Mutating a helical minibinder against PagP

PagP is a lipid A acyltransferase from the outer membrane of Enterobacterales. The site considered here is largely hydrophobic and spans helical segments near its N-terminus and the face of several beta strands, with a few charged residues around it.

Target sequence: MLRRFSLFSLGFLGWLLVSGNASASFSSTLSEGYHTLSNNVAQTWNEPEHYDLYVPAITWHARFAYDKEKTDKYNERPWGAGFGVSRWDEKGNWHGLYLMAFKDSFNKWEPIGGYGWEKTWRPLTDQNFHLGLGYTLGVTARDNWNYIPIPVILPLASIGYGPATFQMTYIPGTYNNGNVYFAWARFQF

The binder is a 64-residue miniprotein with two helices. Starting sequence: LSQKARDFVSDGNSLISILDEMEAEVEAADLGEEGEEILDTIHFHMWVLEMLKFIVVLPDIDNQ

Predicted starting complex, target first:
């Protein structure tokens, strides 16, 4: 999906939302979402409860969407690290601000930074066990895009126990481009 | 699920349907490499709309 990104794509989205005469309800919900997001980001930055270390663990290219020759050449053992600040809100949900750099599929450094949110469930009597599902909104850059910063919006899922969390995302795409699962360990202090 | 969330999802699905129609027209036109760039743009916006629906629905479930 993000193999080639251009300023045309941003203009097209803006045009579609504005000139398509989206309902007042749709636009209002987007505006409320933006303000909620902005407030959550500010609160996490100004009032963090914890610091987090991110350790990349796995990159897996979906084999059903790739030629074997290409996947045989990809690096699926990422190396890197990340740091962040986070808080657990009054509903027990997770908010994080992160900055990470890791080796991508071609063994090149890829920076990414952004905001993450997960609705968190603690289904067991032992409240240390937690499952999360949410999203991240951030900016990344890759060598094969000449390090042009590209916005990303991606799902998050996690499983964890107390301060240790295994978290993952899925990067959508087309045949031989994207469709990648990326997972990391996150340690809270 | 609140009515606001339902309305948002409905509107998002309508926009995705428009993009599906555009995708089919571009594919039928068989425009080669330029057609692939247009398809990439369409698919990016479809993904953004799917994620926006997800982002609106998930917190709304928490409030039910």
């Amino acid at each position: 999906m993000l193999r080639r990104f251009s300023l045309f794509s941003l203009g097209f989205l803006g045009w579609l939302l504005v000139s398509g005469n989206a309902s007042a309800s749709f636009s209002s919900t987007l505006s409320e979402g933006y303000h909620t997001l902005s407030n959550n980001v500010a609160q996490t930055w100004n009032e963090p409860e914890h610091y987090d270390l991110y350790v990349p663990a796995i990159t897996w290219h979906a084999r059903f969407a790739y030629d074997k020759e290409k996947t045989d050449k990809y690096n699926e053992r990422p190396w890197g690290a990340g740091f962040g600040v986070s808080r657990w809100d009054e509903k027990g949900n997770w908010h994080g601000l992160y900055l990470m750099a890791f080796k991508d599929s071609f063994n090149k450094w890829e920076p990414i930074g952004g905001y993450g949110w997960e609705k968190t469930w603690r289904p067991l009597t032992d409240q240390n066990f937690h499952l999360g599902l949410g999203y991240t909104l951030g900016v990344t850059a890759r060598d094969n895009w000449n390090y042009i910063p590209i916005p990303v919006i991606l799902p998050l899922a996690s499983i964890g126990y107390g301060p240790a969390t295994f978290q993952m995302t899925y990067i959508p795409g087309t045949y031989n481009n994207g469709n990648v699962y990326f997972a990391w360990a996150r340690f809270q202090f | 699920l609140s009515q606001k969330a339902r309305d948002f999802v409905s509107d998002g699905n309508s926009l995705i349907s428009i993009l599906d129609e555009m995708e089919a027209e571009v594919e039928a036109a068989d425009l080669g490499e330029e057609g692939e760039e247009i398809l990439d743009t369409i698919h990016f916006h479809m993904w953004v709309l799917e994620m926006l629906k997800f982002i609106v629905v998930l917190p709304d479930i928490d409030n039910q």

All structures and outcomes here come from computational predictions assessed at the interface, and none is measured. Each round makes one mutation in the best design so far, which at first is the starting design.

Round 1 flags p.Leu58Arg as much looser in predicted binding than the starting design. Leu58, in binder helix 2, lies against target Trp117, Lys119 and Leu133. With arginine there, the binder cannot be placed reliably. The likely problem is that a compact hydrophobic group gives way to a long, positively charged one beside a target lysine.

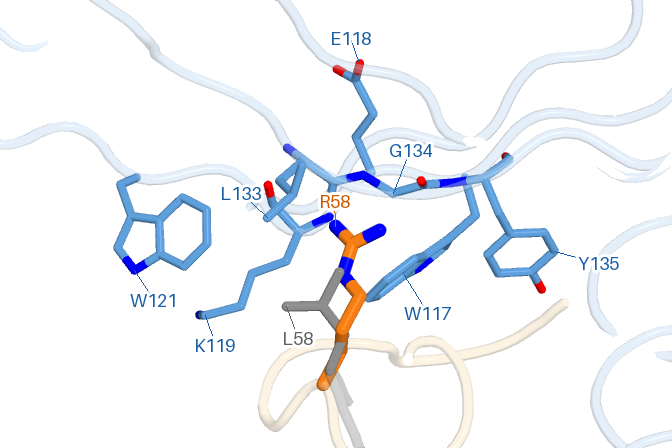
The p.Leu58Arg variant is overlaid on the earlier pose, with the old side chain gray, the new one orange, and target residues including Trp117, Lys119 and Leu133 blue. Here and below, any dashes link polar atoms that lie close in one sampled model; only those that persist from model to model count as bonds in the text.

In round 2, predicted binding after p.Phe8Gln is greatly reduced. Phe8, in binder helix 1, rests on Phe26, Thr29 and Leu30 of a target helix, while the glutamine variant has no dependable binding mode. A flexible polar amide probably cannot replace the broad nonpolar face of the ring.

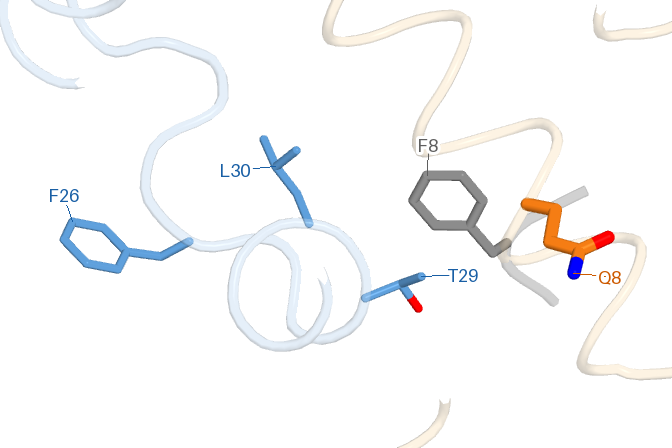
The p.Phe8Gln site is shown with target Phe26, Thr29 and Leu30.

Adding p.Ile55Trp in round 3 is expected to make binding weaker. Binder Ile55, in helix 2, fits against target Tyr135 and Ile153, and with tryptophan the pose becomes uncertain. Both residues are hydrophobic, so the trouble is presumably the size or shape of the indole.

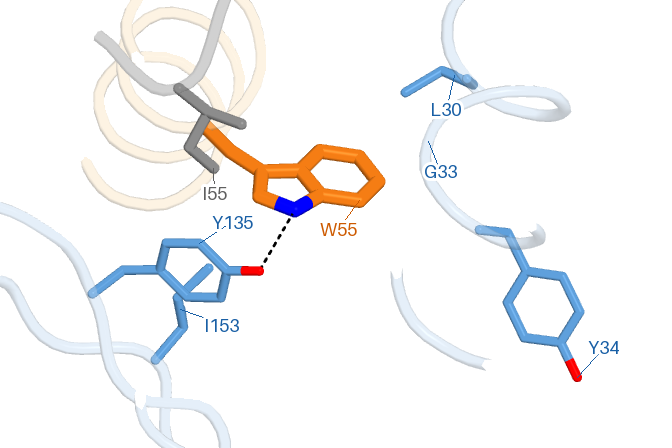
The p.Ile55Trp site is shown with target Leu30, Tyr34, Tyr135 and Ile153.

Round 4 marks p.Trp47Ile as far looser in the prediction. Trp47, in binder helix 2, covers target Pro155 and Pro172 and hydrogen bonds to the backbone of target Ile153. No convincing complex emerges with isoleucine. It has neither a flat ring to lay against prolines nor a side-chain hydrogen bond donor, and either loss could matter.

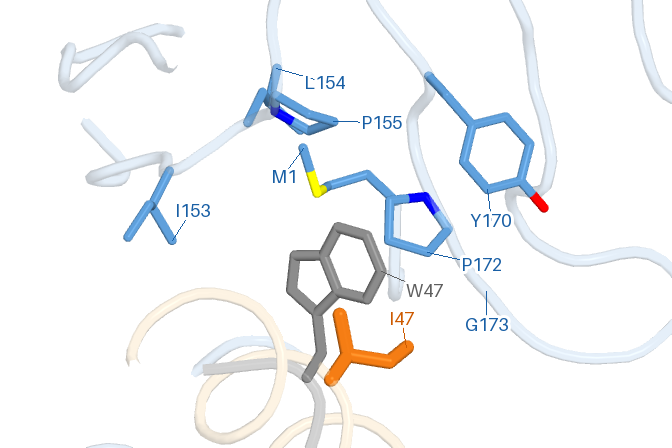
The p.Trp47Ile site is shown with target Ile153, Pro155 and Pro172.

In round 5, modelled binding after p.Asp11Phe is sharply reduced. Binder Asp11, in helix 1, hydrogen bonds to target Ser23 and touches Phe26. The variant cannot be positioned with confidence. Although an aromatic neighbour might seem to invite another ring, this spot appears to suit a small hydrogen bond acceptor.

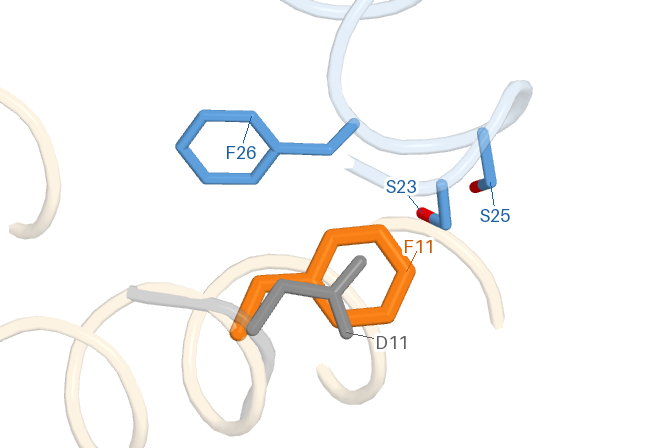
The p.Asp11Phe variant is overlaid on the earlier pose beside target Ser23, Ser25 and Phe26.

Adding p.Phe44Leu in round 6 is predicted to make little difference. Phe44, in binder helix 2, has no consistent target partner at this stage. Leucine picks up target Phe5, while binder Thr41 loses its contact with target Phe8. The gain and loss may offset each other, and the mutation is not kept.

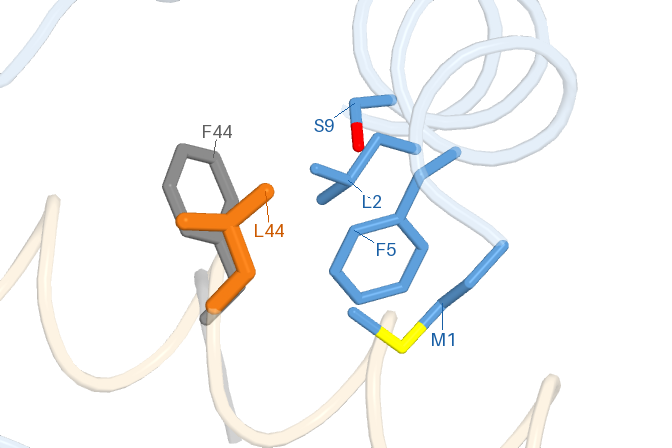
The p.Phe44Leu site is shown with target Met1, Leu2, Phe5 and Ser9.

Round 7 flags p.His43Ser as probably indistinguishable from the starting design in computed binding. Binder His43, in helix 2, only grazes target Thr174, and serine only brushes target Met1. Binder Thr41 again loses target Phe8. Position 43 seems too peripheral for this swap to matter, and histidine stays.

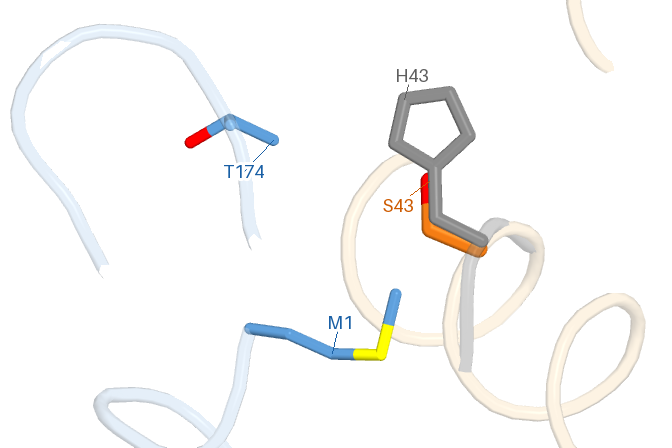
The p.His43Ser site is shown with target Met1 and Thr174.

In round 8, predicted binding after p.Trp47Leu falls steeply. Leucine cannot donate the hydrogen bond to target Ile153 and offers less surface to the two prolines, and the model finds no trustworthy pose. Two aliphatic replacements have now fared alike, suggesting that hydrophobicity alone is not enough at binder position 47.

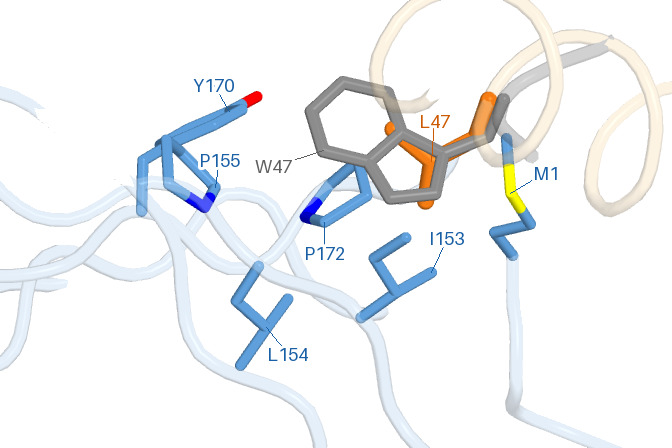
The p.Trp47Leu variant is overlaid on the earlier pose beside target Ile153, Pro155 and Pro172.

Adding p.Phe54Asn in round 9 is expected to weaken binding greatly. Phe54, in binder helix 2, lies over target Leu133 and Gly134, whereas the asparagine variant has no well-defined placement. Glycine leaves an open patch on a strand that a ring can cover, and a short polar side chain probably cannot do the same.

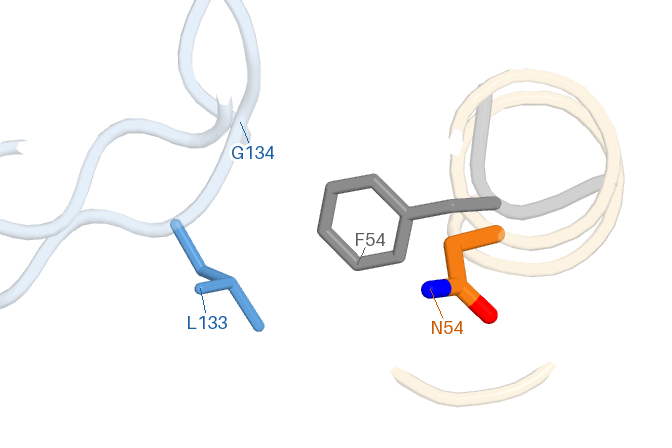
The p.Phe54Asn variant is overlaid on the earlier pose beside target Leu133 and Gly134.

Round 10 marks p.Phe8Tyr as much looser in modelled binding. The binder gains only a hydroxyl on the ring that meets target Phe26, Thr29 and Leu30, yet the complex is no longer reliably predicted. Burying a hydroxyl without a good hydrogen bond partner is costly, which may be what happens here.

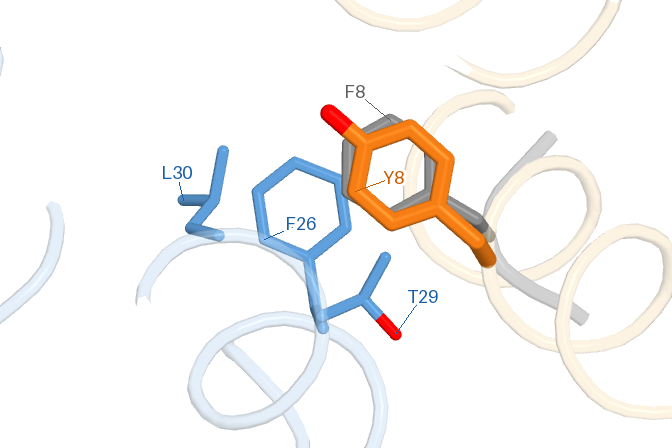
The p.Phe8Tyr site is shown with target Phe26, Thr29 and Leu30.

In round 11, predicted binding after p.His45Ser is improved. His45, in binder helix 2, contacts target Ser9, Phe12 and Leu13 and hydrogen bonds to the backbones of Ser9 and Leu13. Serine keeps only the Phe12 contact. Elsewhere, binder Phe44 now reaches target Leu10 and Leu13, and binder Asp11 gains a hydrogen bond to target Ser25. Binder Met22 loses target Phe12, and binder Asp62 loses its hydrogen bond to target Asn93.

The smaller side chain may let the target helix settle more comfortably against the binder, so a residue with many contacts is not necessarily the best one for its position. The Ser45 variant becomes the best design so far.

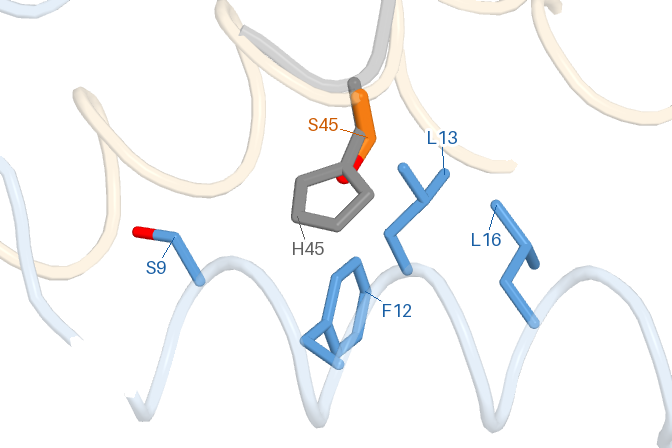
The p.His45Ser site is shown with target Ser9, Phe12, Leu13 and Leu16.

Adding p.Lys4His to this design in round 12 is predicted to make binding far weaker. Lys4, in binder helix 1, forms a salt bridge with target Glu32, and the histidine variant yields no secure pose. Histidine is shorter and mostly uncharged at neutral pH, so it probably cannot maintain the pairing.

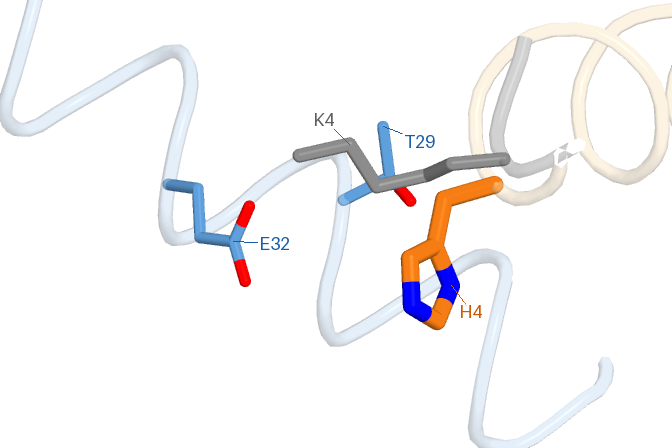
The p.Lys4His variant is overlaid on the earlier pose beside target Thr29 and Glu32.

Round 13 flags p.Phe8Tyr, now alongside Ser45, as looser in predicted binding than the best design so far. This time there is a pose to inspect: tyrosine retains target Phe26, Thr29 and Leu30, and binder Trp47 gains target Leu154. These contacts do not explain the decline, although a poorly accommodated hydroxyl would fit both tyrosine results.

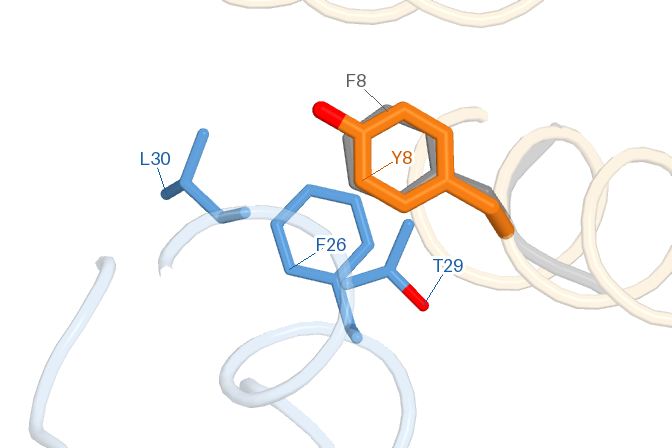
Target Phe26, Thr29 and Leu30 are drawn around p.Phe8Tyr.

In round 14, computed binding after p.Leu19Tyr is reduced. Leu19, in binder helix 1, nestles against target Phe12 and Leu16. With tyrosine the pose moves, and the new side chain meets target Val18 instead. Binder Leu15 also gains Val18, but binder Asp11 loses its hydrogen bond to target Ser25, and binder Glu37 loses its packing and salt bridge with target Arg4. The larger ring seems not to fit where leucine sits, with consequences well beyond its neighbours.

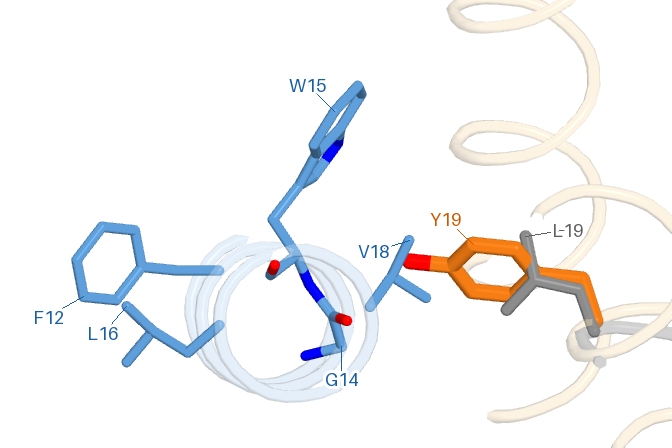
The p.Leu19Tyr site is shown with target Phe12, Leu16 and Val18.

Adding p.Phe54Gln in round 15 is expected to make binding much weaker. Without the binder's ring over target Leu133 and Gly134, the placement is again unreliable. Glutamine reaches further than asparagine but also fares badly, which suggests that this patch needs nonpolar surface.

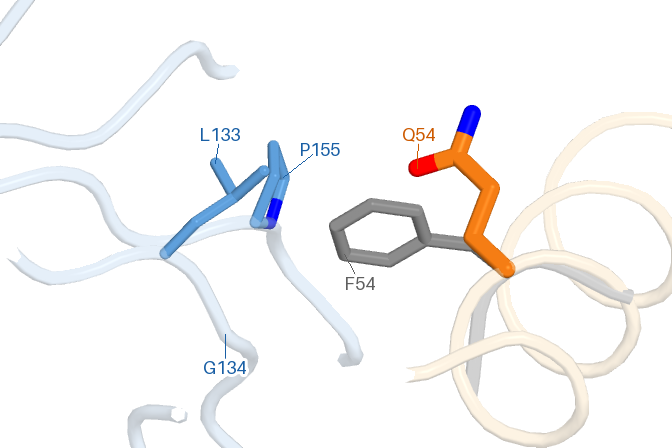
The p.Phe54Gln variant is overlaid on the earlier pose beside target Leu133, Gly134 and Pro155.

Round 16 marks p.Met51Gln as far looser in the model than the best design so far. Met51, in binder helix 2, sits against target Ile153, Leu154 and Pro155, and glutamine leaves the binding mode unresolved. Because the two side chains are similar in length, polarity is the likelier cause: an amide gives up water and gets little back from these nonpolar side chains.

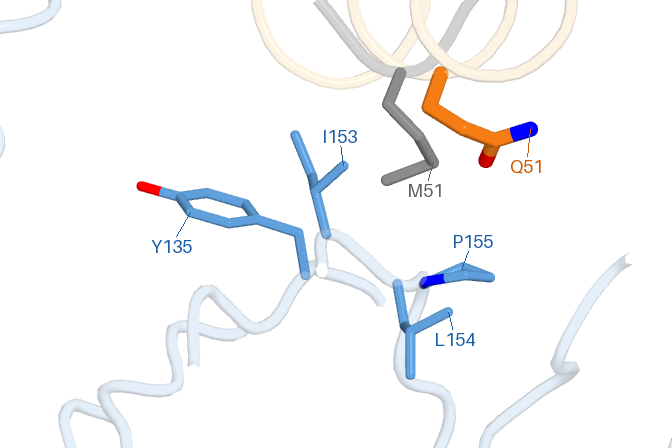
The p.Met51Gln variant is overlaid on the earlier pose beside target Ile153, Leu154 and Pro155.

In round 17, predicted binding after p.Pro59Glu is greatly improved. Both proline and glutamate at this position in binder helix 2 lean on target Trp117, and the glutamate forms no salt bridge with the target. The differences lie elsewhere. Binder Met22 regains target Phe12, binder Trp47 adds target Met1, and binder Ile61 reaches target Lys119. Meanwhile binder Asp11 loses its bond to target Ser25, and binder Phe44 loses target Leu13.

Proline lacks the backbone NH that a regular helix uses, so replacing it may let the end of helix 2 lie better against the strands. One substitution cannot separate the benefit of removing proline from that of adding glutamate. Glu59 is carried forward with Ser45.

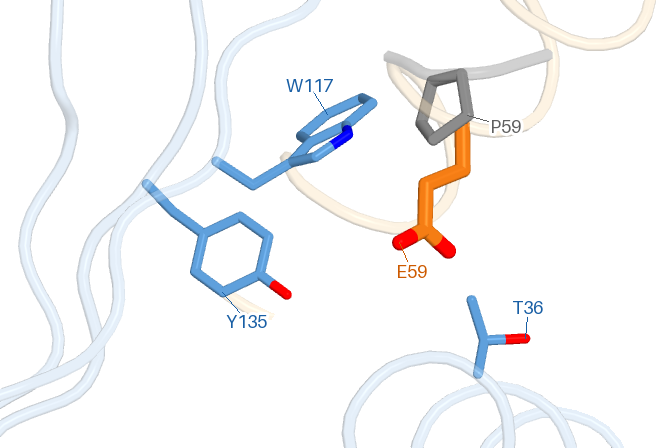
The p.Pro59Glu site is shown with target Thr36, Trp117 and Tyr135.

Adding p.Ile55Val in round 18 is predicted to leave binding about the same. Valine, one carbon smaller, keeps target Tyr135 but no longer reaches Ile153. Binder position 55 appears to tolerate a small trim better than the bulk of tryptophan. With no clear gain, isoleucine stays.

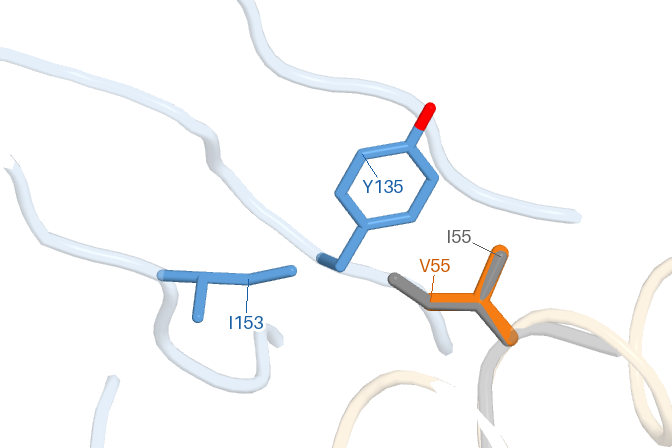
The p.Ile55Val site is shown with target Tyr135 and Ile153.

The best design overall is p.His45Ser/p.Pro59Glu. It is predicted to bind far better than the starting design, and its interface is modelled with confidence.

Final sequence: LSQKARDFVSDGNSLISILDEMEAEVEAADLGEEGEEILDTIHFSMWVLEMLKFIVVLEDIDNQ

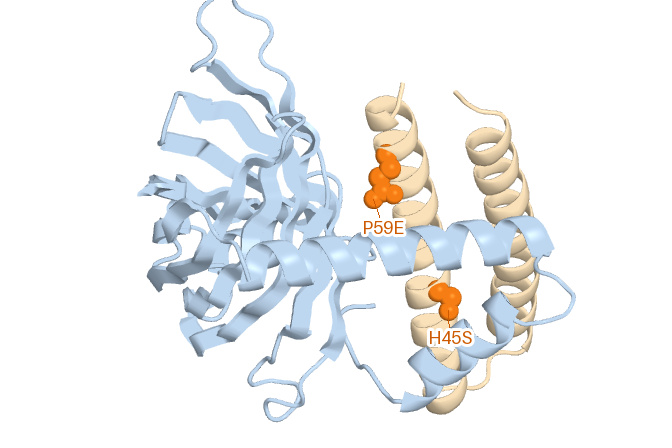
The final complex shows the target in pale blue and the binder in pale orange, with the side chains from p.His45Ser/p.Pro59Glu as orange spheres.

Against the PagP strands, the predictions favor a hydrophobic stripe along binder helix 2: tryptophan at 47 for its ring and hydrogen bond, methionine at 51, phenylalanine at 54, isoleucine or valine at 55, and leucine at 58. On binder helix 1, they favor phenylalanine at 8 and leucine at 19, supported by Lys4 pairing with target Glu32 and Asp11 bonding to target Ser23. They also prefer a small serine to histidine at binder position 45 and helix-compatible glutamate to proline at 59, while serine at 43 and leucine at 44 make little difference in the starting design.

The predictions disfavor polar or charged replacements in the binder's hydrophobic contacts, even a single hydroxyl at position 8. They also argue against aliphatic substitutes for Trp47, bulky rings at 19 and 55, and giving up the polar pairings at 4 and 11.